# Nanobody substitutions against a bacterial DUF134 protein

The target is a bacterial DUF134 domain-containing protein.

Target sequence: MARPQRNRKICTGPNILQFAPAGATQTVQLTVDEYEALRWVDFEKLTHKEAAQLMDVSRTTVTEIYESARNKVAECIVTGKGLSIEGGNYHICDGHPKYGCTRQCEKRLNHPLYKTYNGKESTL

Starting nanobody, numbered sequentially along the chain: QVQLVESGGGLVQPGGSLRLSCAASGFTNKFYDMNWYRQVPGQGLEWVTSITFAGNTYYADSVKGRFTVSRDNPKSTVSLQMNSLKPEDTGVYYCMAENLLSPDDVHWGQGTQVTVSS

Here is the predicted structure of the unmutated complex.
């Protein structure tokens, strides 16, 4: 039986949604969860297992998403197509200070429980 | 037992420079992000800059273009080069290490005083 696809957790998604070489007439769709896998694995240098922990999915799911994303980027570079970042099966991280990523972002810093779990910062 | 020791603070005139250092020891894995925070008199704790395990850098808007963070993983040190210092940069600067994957794995140094005054 096919396994249900899990809703992937992402941080905030990209600020820039379109990339194109001069004169490009075609685009490849990179989904937001594919963007996030590239960000964790290639930009942040995490293993697939570590990225899976942050995205709330299995390591195998990260590998599949990541390989799909890499193929799409390669297609853009090799064939001179643009890249459009949209769609995908995901939800946005709520910035919970106890669970997930520890990066400083507005969601984490403004989370109602932030000072409860970050004692040094709350007392300094 | 992770330990962080800041150094390099001092008194400097406006427009001057300082270089802070954070010596780290006792890390049990390699995924510590390193942060600088400051406690400004009369204000709360303020995030200043971060450098990730991968070497990616992030800065608060108030210090962009003036401050540069770097890390030397073999020496377990993080440096903060502070240029064009202003009186509002005065405060106690803290180094903080946190595991990207484990929110309970957070460590703070004791701080080093930076004073920018004419």
């Amino acid at each position: 039986m096919a396994r249900p696809q899990r809703n992937r957790k992402i941080c905030t998604g990209p600020n820039i949604l379109q990339f194109a070489p001069a004169g490009a007439t075609q685009t490849v769709q990179l989904t937001v969860d594919e963007y996030e896998a590239l960000r964790w694995v290639d930009f942040e240098k995490l293993t697939h297992k570590e990225a899976a922990q942050l995205m709330d999915v299995s390591r195998t799911t990260v590998t599949e998403i990541y390989e799909s994303a890499r193929n799409k980027v390669a297609e853009c570079i090799v064939t001179g197509k643009g890249l459009s970042i949209e769609g995908g099966n995901y939800h946005i991280c709520d910035g919970h200070p106890k669970y997930g990523c520890t990066r400083q972002c507005e969601k984490r810093l403004n989370h109602p429980l932030y000072k409860t779990y970050n004692g040094k910062e709350s007392t300094l | 037992q992770v330990q962080l020791v800041e150094s390099g603070g001092g008194l400097v005139q406006p427009g001057g420079s300082l270089r802070l250092s954070c010596a780290a020891s006792g890390f049990t894995n390699k995924f510590y992000d390193m942060n600088w925070y400051r406690q400004v008199p009369g204000q709360g704790l303020e995030w200043v800059t971060s450098i990730t395990f991968a070497g990616n850098t992030y800065y608060a808007d108030s210090v962009k273009g003036r401050f540069t963070v770097s890390r030397d993983n073999p020496k377990s040190t993080v440096s903060l080069q502070m240029n064009s210092l202003k009186p509002e940069d005065t405060g106690v600067y803290y180094c903080m290490a946190e595991n990207l994957l484990s929110p309970d794995d957070v460590h703070w140094g004791q701080g080093t005083q930076v004073t920018v005054s004419s």

All structures and binding outcomes here are computed predictions, with no experimental measurements behind them.

1. Is the nanobody predicted to gain or lose affinity with p.Asp33Ile and p.Asp104Ile? It gains affinity. In CDR1, Asp33 gives up a salt bridge to target Arg103, and its replacement finds no lasting partner. In CDR3, previously unengaged position 104 now lies against target Tyr117 and hydrogen-bonds to it through the backbone. The binder also moves, bringing its Thr52 onto target Glu44. The salt bridge appears dispensable, though neither substitution can be credited alone. This variant becomes the template, the best design so far and the base for further substitutions.

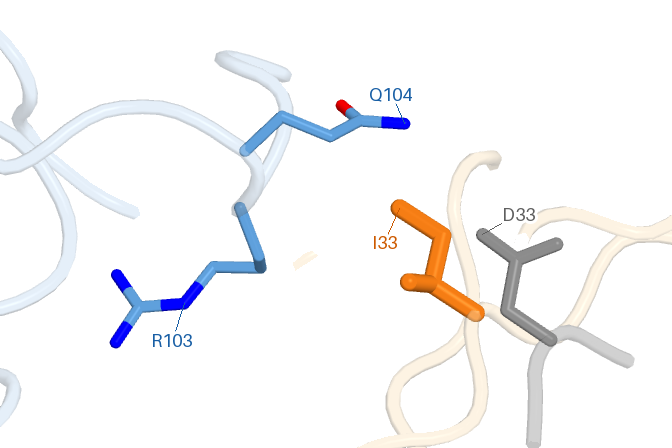
The p.Asp33Ile site beside target Arg103 and Gln104, with the old side chain gray, the new one orange and target residues blue. In every panel, a dashed line is a polar contact in that particular model; the description keeps to bonds found in a majority of the models.

2. Does a variant with p.Asn56Ser, p.Leu100Asp and p.Leu101Glu bind less well than the template in the model? Yes, far less well, with no reliable placement on the target. In the template, CDR3's Leu100 nestles among target Trp40, Leu46 and Leu54, while Leu101 rests against Glu50 and Leu54. Acids plausibly suit this greasy, partly acidic surface poorly. Shortening CDR2's Asn56, which hydrogen-bonds to target Phe43 and Glu44, may add to the loss.

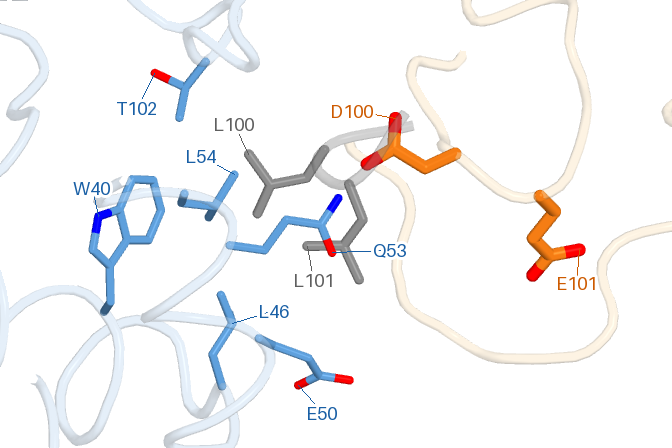
p.Leu100Asp and p.Leu101Glu laid onto the earlier pose, near target Trp40, Leu46, Glu50 and Leu54.

3. Which way does predicted binding move with p.Phe31His, p.Asn56His and p.Asp104's reinstatement, p.Ile104Asp? Upward: it improves. In CDR1, His31 keeps only target Leu46 of the contacts phenylalanine made, dropping Lys45 and Glu50. His56 stays against target Phe43 without asparagine's hydrogen bonds, and Asp104 lets go of target Tyr117. The binder settles differently with a sparser interface, so the contacts do not explain the gain. All three substitutions enter the template.

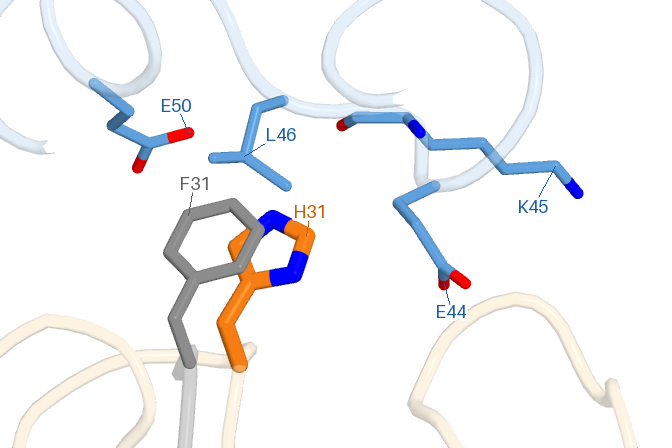
p.Phe31His beside target Glu44, Lys45, Leu46 and Glu50.

4. Do p.Leu100Glu, p.Leu101Trp and p.Pro103Ser raise or lower the expected affinity? They lower it sharply, and no credible complex emerges. Glutamate brings a charge to the place Leu100 holds among target Trp40, Leu46 and Leu54. Tryptophan may be too bulky for Leu101's spot on the target helix carrying Glu50 and Leu54. Pro103, also in CDR3, has no regular partner in the template but could brace the loop.

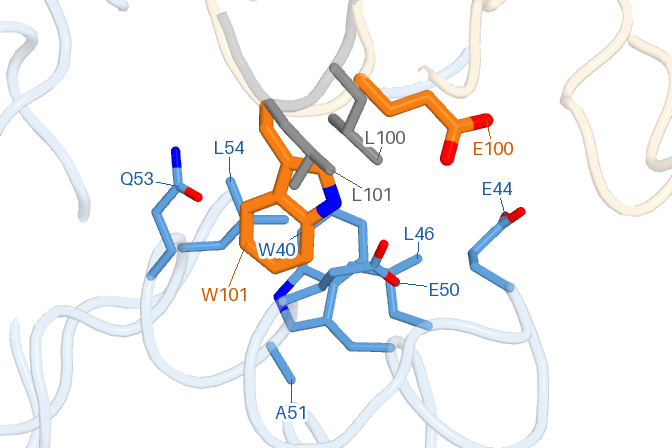
p.Leu101Trp and p.Leu100Glu superimposed on the earlier pose, with target Trp40, Leu46, Glu50 and Leu54.

5. Are p.Asn35Asp and p.Leu100Gly predicted to weaken binding? Yes, greatly; the binder's position becomes uncertain. Asn35 in CDR1 has no persistent target contact to lose, whereas glycine at 100 removes the whole side chain that meets target Trp40, Leu46 and Leu54. This suggests that the patch needs filling, and that avoiding charge there is not enough, although Asp35 could contribute too.

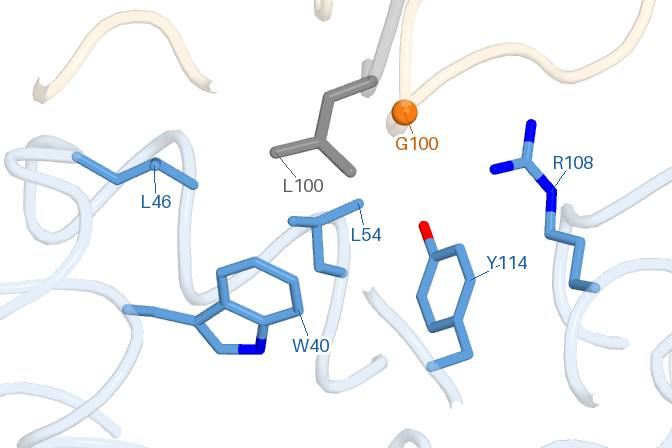
p.Leu100Gly placed on the earlier pose, facing target Trp40, Leu46 and Leu54.

6. In which direction do p.Ser50Ile and p.Tyr58Phe, both in CDR2, take modelled binding? Downward: it deteriorates. Ser50 stands clear of the target, and isoleucine only grazes its Arg108. Position 58, having lost its hydroxyl, trades a faint brush with target Phe43 and Glu44 for the loop from Thr102 to Gln104 as the binder reorients. The added contact does not account for the decline, and the template stands.

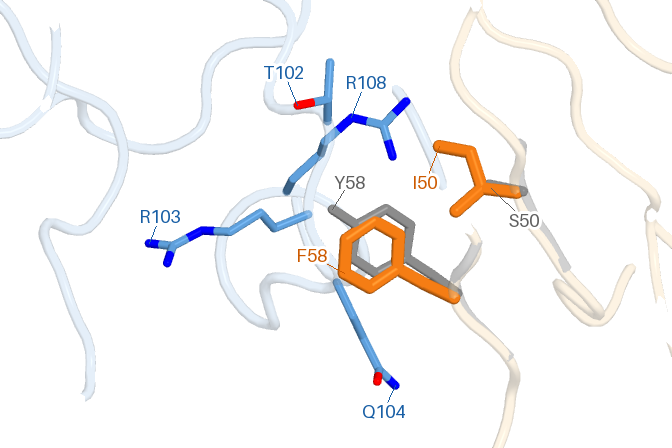
p.Tyr58Phe and p.Ser50Ile near target Thr102, Arg103, Gln104 and Arg108, with the old binder laid onto the new pose.

7. Is computed affinity gained or lost with p.Asp104Tyr and p.Val106Tyr? It is lost. Neither CDR3 position engages the target in the template. Tyr104 still finds no partner, and Tyr106 just skims target Thr116. The binder's His31 picks up a hydrogen bond to target Glu50 in the altered pose, but the two large rings seem to add bulk with little to lean on.

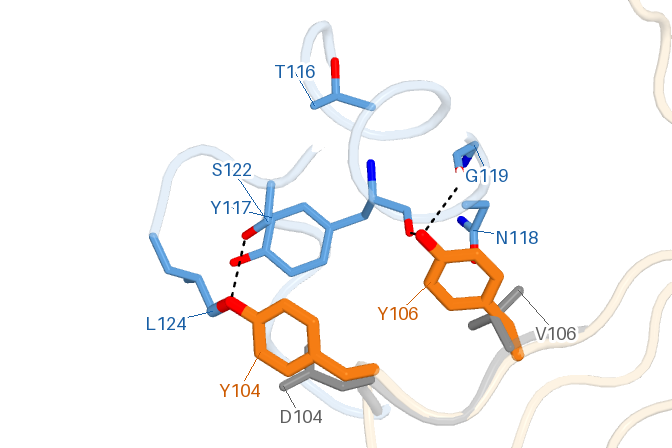
p.Asp104Tyr and p.Val106Tyr near target Thr116, Tyr117 and Asn118, with the old binder aligned to the new pose.

8. Should the p.Leu100Asp and p.Asp104Ser variant bind less well, according to the model? Yes, much less well, and no dependable binding mode appears. Asp104 has no sustained contact to give up, so suspicion falls on Leu100. Aspartate is short and costly to strip of water, a poor substitute against target Trp40, Leu46 and Leu54.

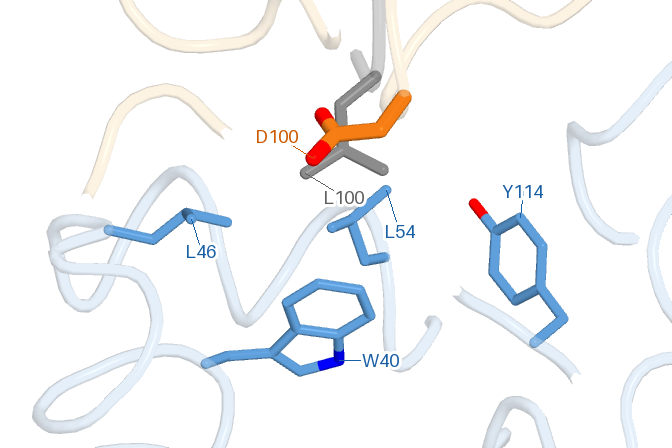
p.Leu100Asp overlaid on the earlier pose, among target Trp40, Leu46 and Leu54.

9. Where does predicted binding go with p.His31Tyr and p.Glu98Tyr? It stays about level. Tyr31 keeps target Leu46 and reaches Glu50 with a hydrogen bond. In CDR3, Glu98 surrenders a salt bridge to target Arg108, and its replacement hydrogen-bonds to the backbone of target Cys101. Gains and losses may cancel in the adjusted pose, and neither tyrosine is carried forward.

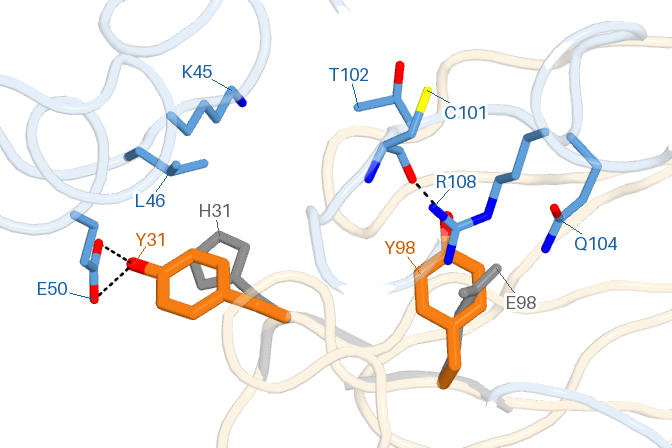
p.His31Tyr and p.Glu98Tyr with target Leu46, Glu50, Cys101 and Arg108, the old binder laid onto the new pose.

10. Does the model give the p.His56Pro and p.Pro103Glu variant more or less affinity? Far less, with no trustworthy docking. Proline removes the ring that His56 sets against target Phe43 and constrains the CDR2 backbone. Meanwhile, CDR3 exchanges a rigid proline with no firm contact for a flexible acid. Either change could distort its loop, and this trial cannot separate them.

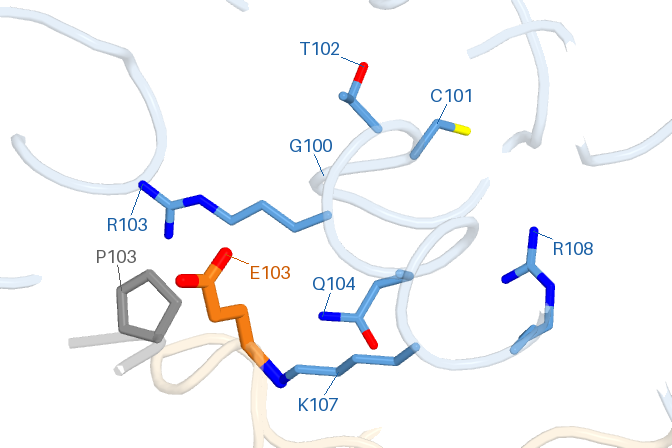
p.Pro103Glu beside target Thr102, Arg103, Gln104 and Arg108.

11. Is weaker binding expected from p.Ser50Ala and p.Pro103Ser? Yes, it is weaker. Neither original residue holds onto the target. After the binder repositions, Ala50 meets target Tyr99, and Ser103 comes just within reach of target Arg103 and Gln104. These contacts offer no clear explanation; losing proline's restraint on CDR3 is one possibility.

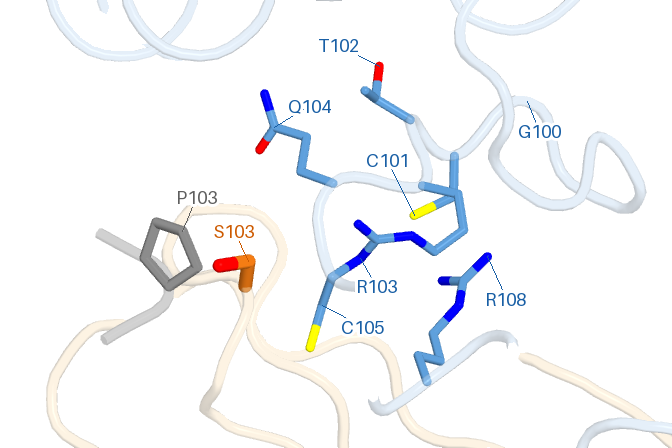
p.Pro103Ser near target Thr102, Arg103 and Gln104.

12. Does computed binding go up or down with p.His56Ser, p.Pro103Val and p.Asp104Ala? Steeply down, leaving no convincing pose. Serine is probably too small to cover target Phe43 as His56 does. The two CDR3 substitutions remove no established contact, though they could reshape the loop that presents the binder's Leu100 and Leu101.

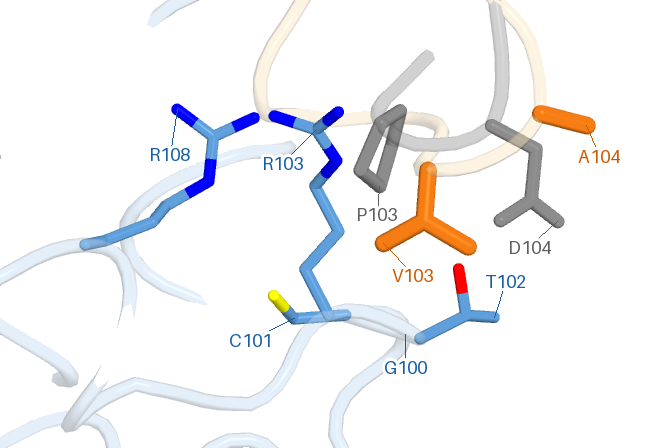
p.Pro103Val and p.Asp104Ala laid onto the earlier pose, near target Cys101, Thr102 and Arg103.

13. Do p.Tyr58Val and p.Pro103Leu add to or subtract from predicted affinity? They subtract from it. With the binder seated differently, Val58 touches target Gln104 instead of brushing Phe43 and Glu44, and the formerly unengaged position 103 lies along target Pro97, Lys98 and Gly100. Despite these contacts, this variant fares like every other lacking Pro103, hinting that loop shape matters more here than added surface.

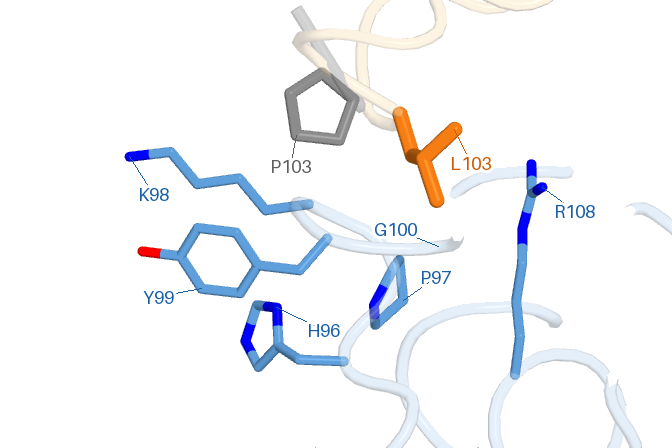
p.Pro103Leu beside target Pro97, Lys98 and Gly100, with the old binder superimposed on the new pose.

14. Do p.Tyr58Met and p.Asp104Gln make for a weaker binder in the prediction? No, a better one. Met58 leaves tyrosine's marginal contacts behind to lie against target Arg103 and Gln104. The binder's Gln104 reaches target Tyr117, which aspartate does not. As the complex rearranges, the binder's Leu100 adds target Cys101 and Thr102, and its Glu98 hydrogen-bonds to target Asn118. Flexible, uncharged side chains may ease this fit, though their separate effects are unknown. Both join the template.

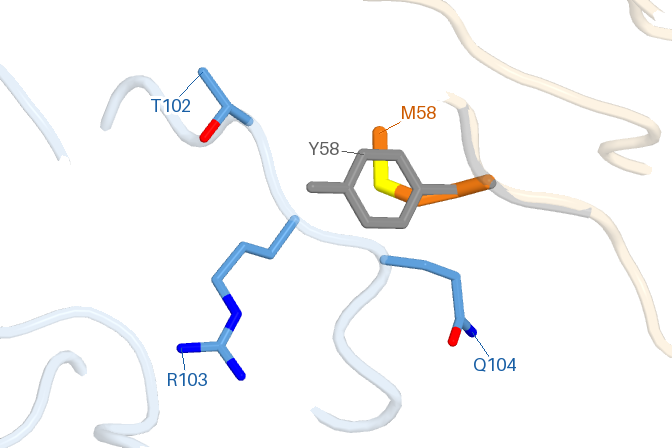
p.Tyr58Met against target Thr102, Arg103 and Gln104, with the old binder laid onto the new pose.

15. In which direction, if any, do p.His56Asn and p.Ser102Asn shift expected binding? In neither, to any real extent. In the current template, His56 rests on target Phe43 and hydrogen-bonds to its backbone and to Glu44. Asparagine reproduces all of this, suggesting that either polar side chain serves. CDR3 position 102 stays off the target before and after, and the template is kept.

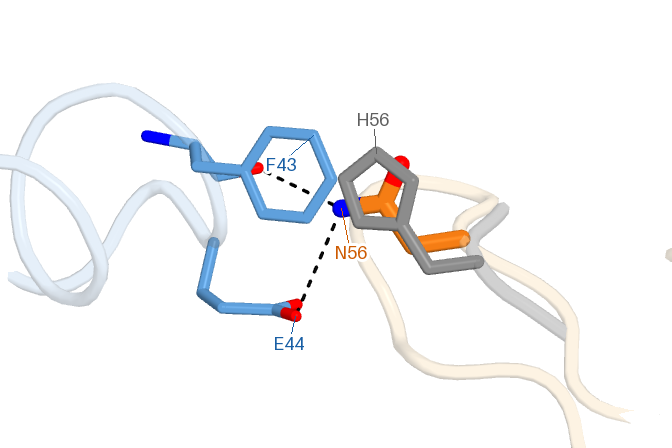
p.His56Asn beside target Phe43 and Glu44.

16. Is affinity predicted to rise or fall with p.His31Pro and p.His56Asn? It falls a long way, and the model cannot place the binder with assurance. Since Asn56 is tolerated in the previous trial, Pro31 is the likelier cause. His31 touches target Leu46 and hydrogen-bonds to the backbone of Lys45; proline has no hydrogen-bond donor and may also bend CDR1.

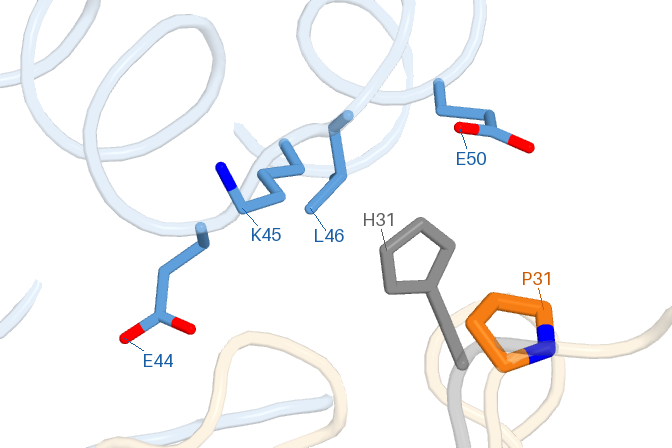
p.His31Pro set onto the earlier pose, near target Lys45 and Leu46.

The best design overall comes from trial 14 and differs from the start by p.Phe31His, p.Asp33Ile, p.Asn56His, p.Tyr58Met and p.Asp104Gln. It is predicted to bind far better than the starting nanobody, with moderate confidence in the modelled interface.

Final sequence: QVQLVESGGGLVQPGGSLRLSCAASGFTNKHYIMNWYRQVPGQGLEWVTSITFAGHTMYADSVKGRFTVSRDNPKSTVSLQMNSLKPEDTGVYYCMAENLLSPQDVHWGQGTQVTVSS

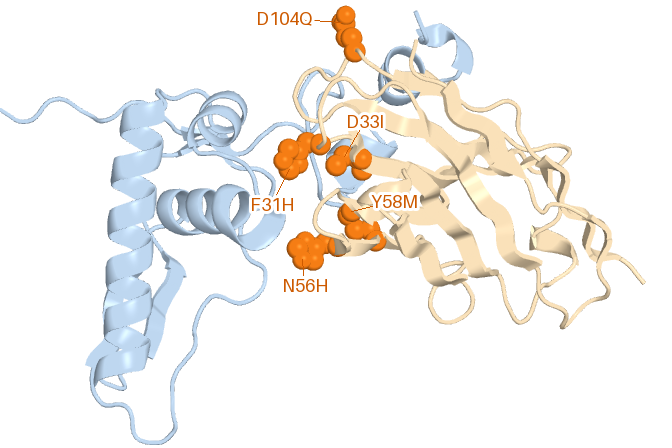
The final complex, with the target pale blue, the binder pale orange and side chains that differ from the start as orange spheres.

Against this target, the predictions favor a hydrophobic CDR3 anchor: Leu100 among target Trp40, Leu46 and Leu54, with Leu101 on the helix alongside. They favor histidine or asparagine at binder position 56 for target Phe43 and Glu44, and a ring such as histidine at 31 against target Leu46. Met58 on target Arg103 and Gln104 is favored together with the binder's Gln104 on target Tyr117. Binder Glu98 pairs with target Arg108, while Ile33 touches target Thr102 and shows no evident need for the original salt bridge.

The predictions argue against acids or glycine at binder position 100, proline at 31 or 56, serine at 56, and replacing Pro103 or Ser50. Each of these is tested only alongside other substitutions, so each warning is an inference. Extra contacts alone do not reliably improve predicted binding.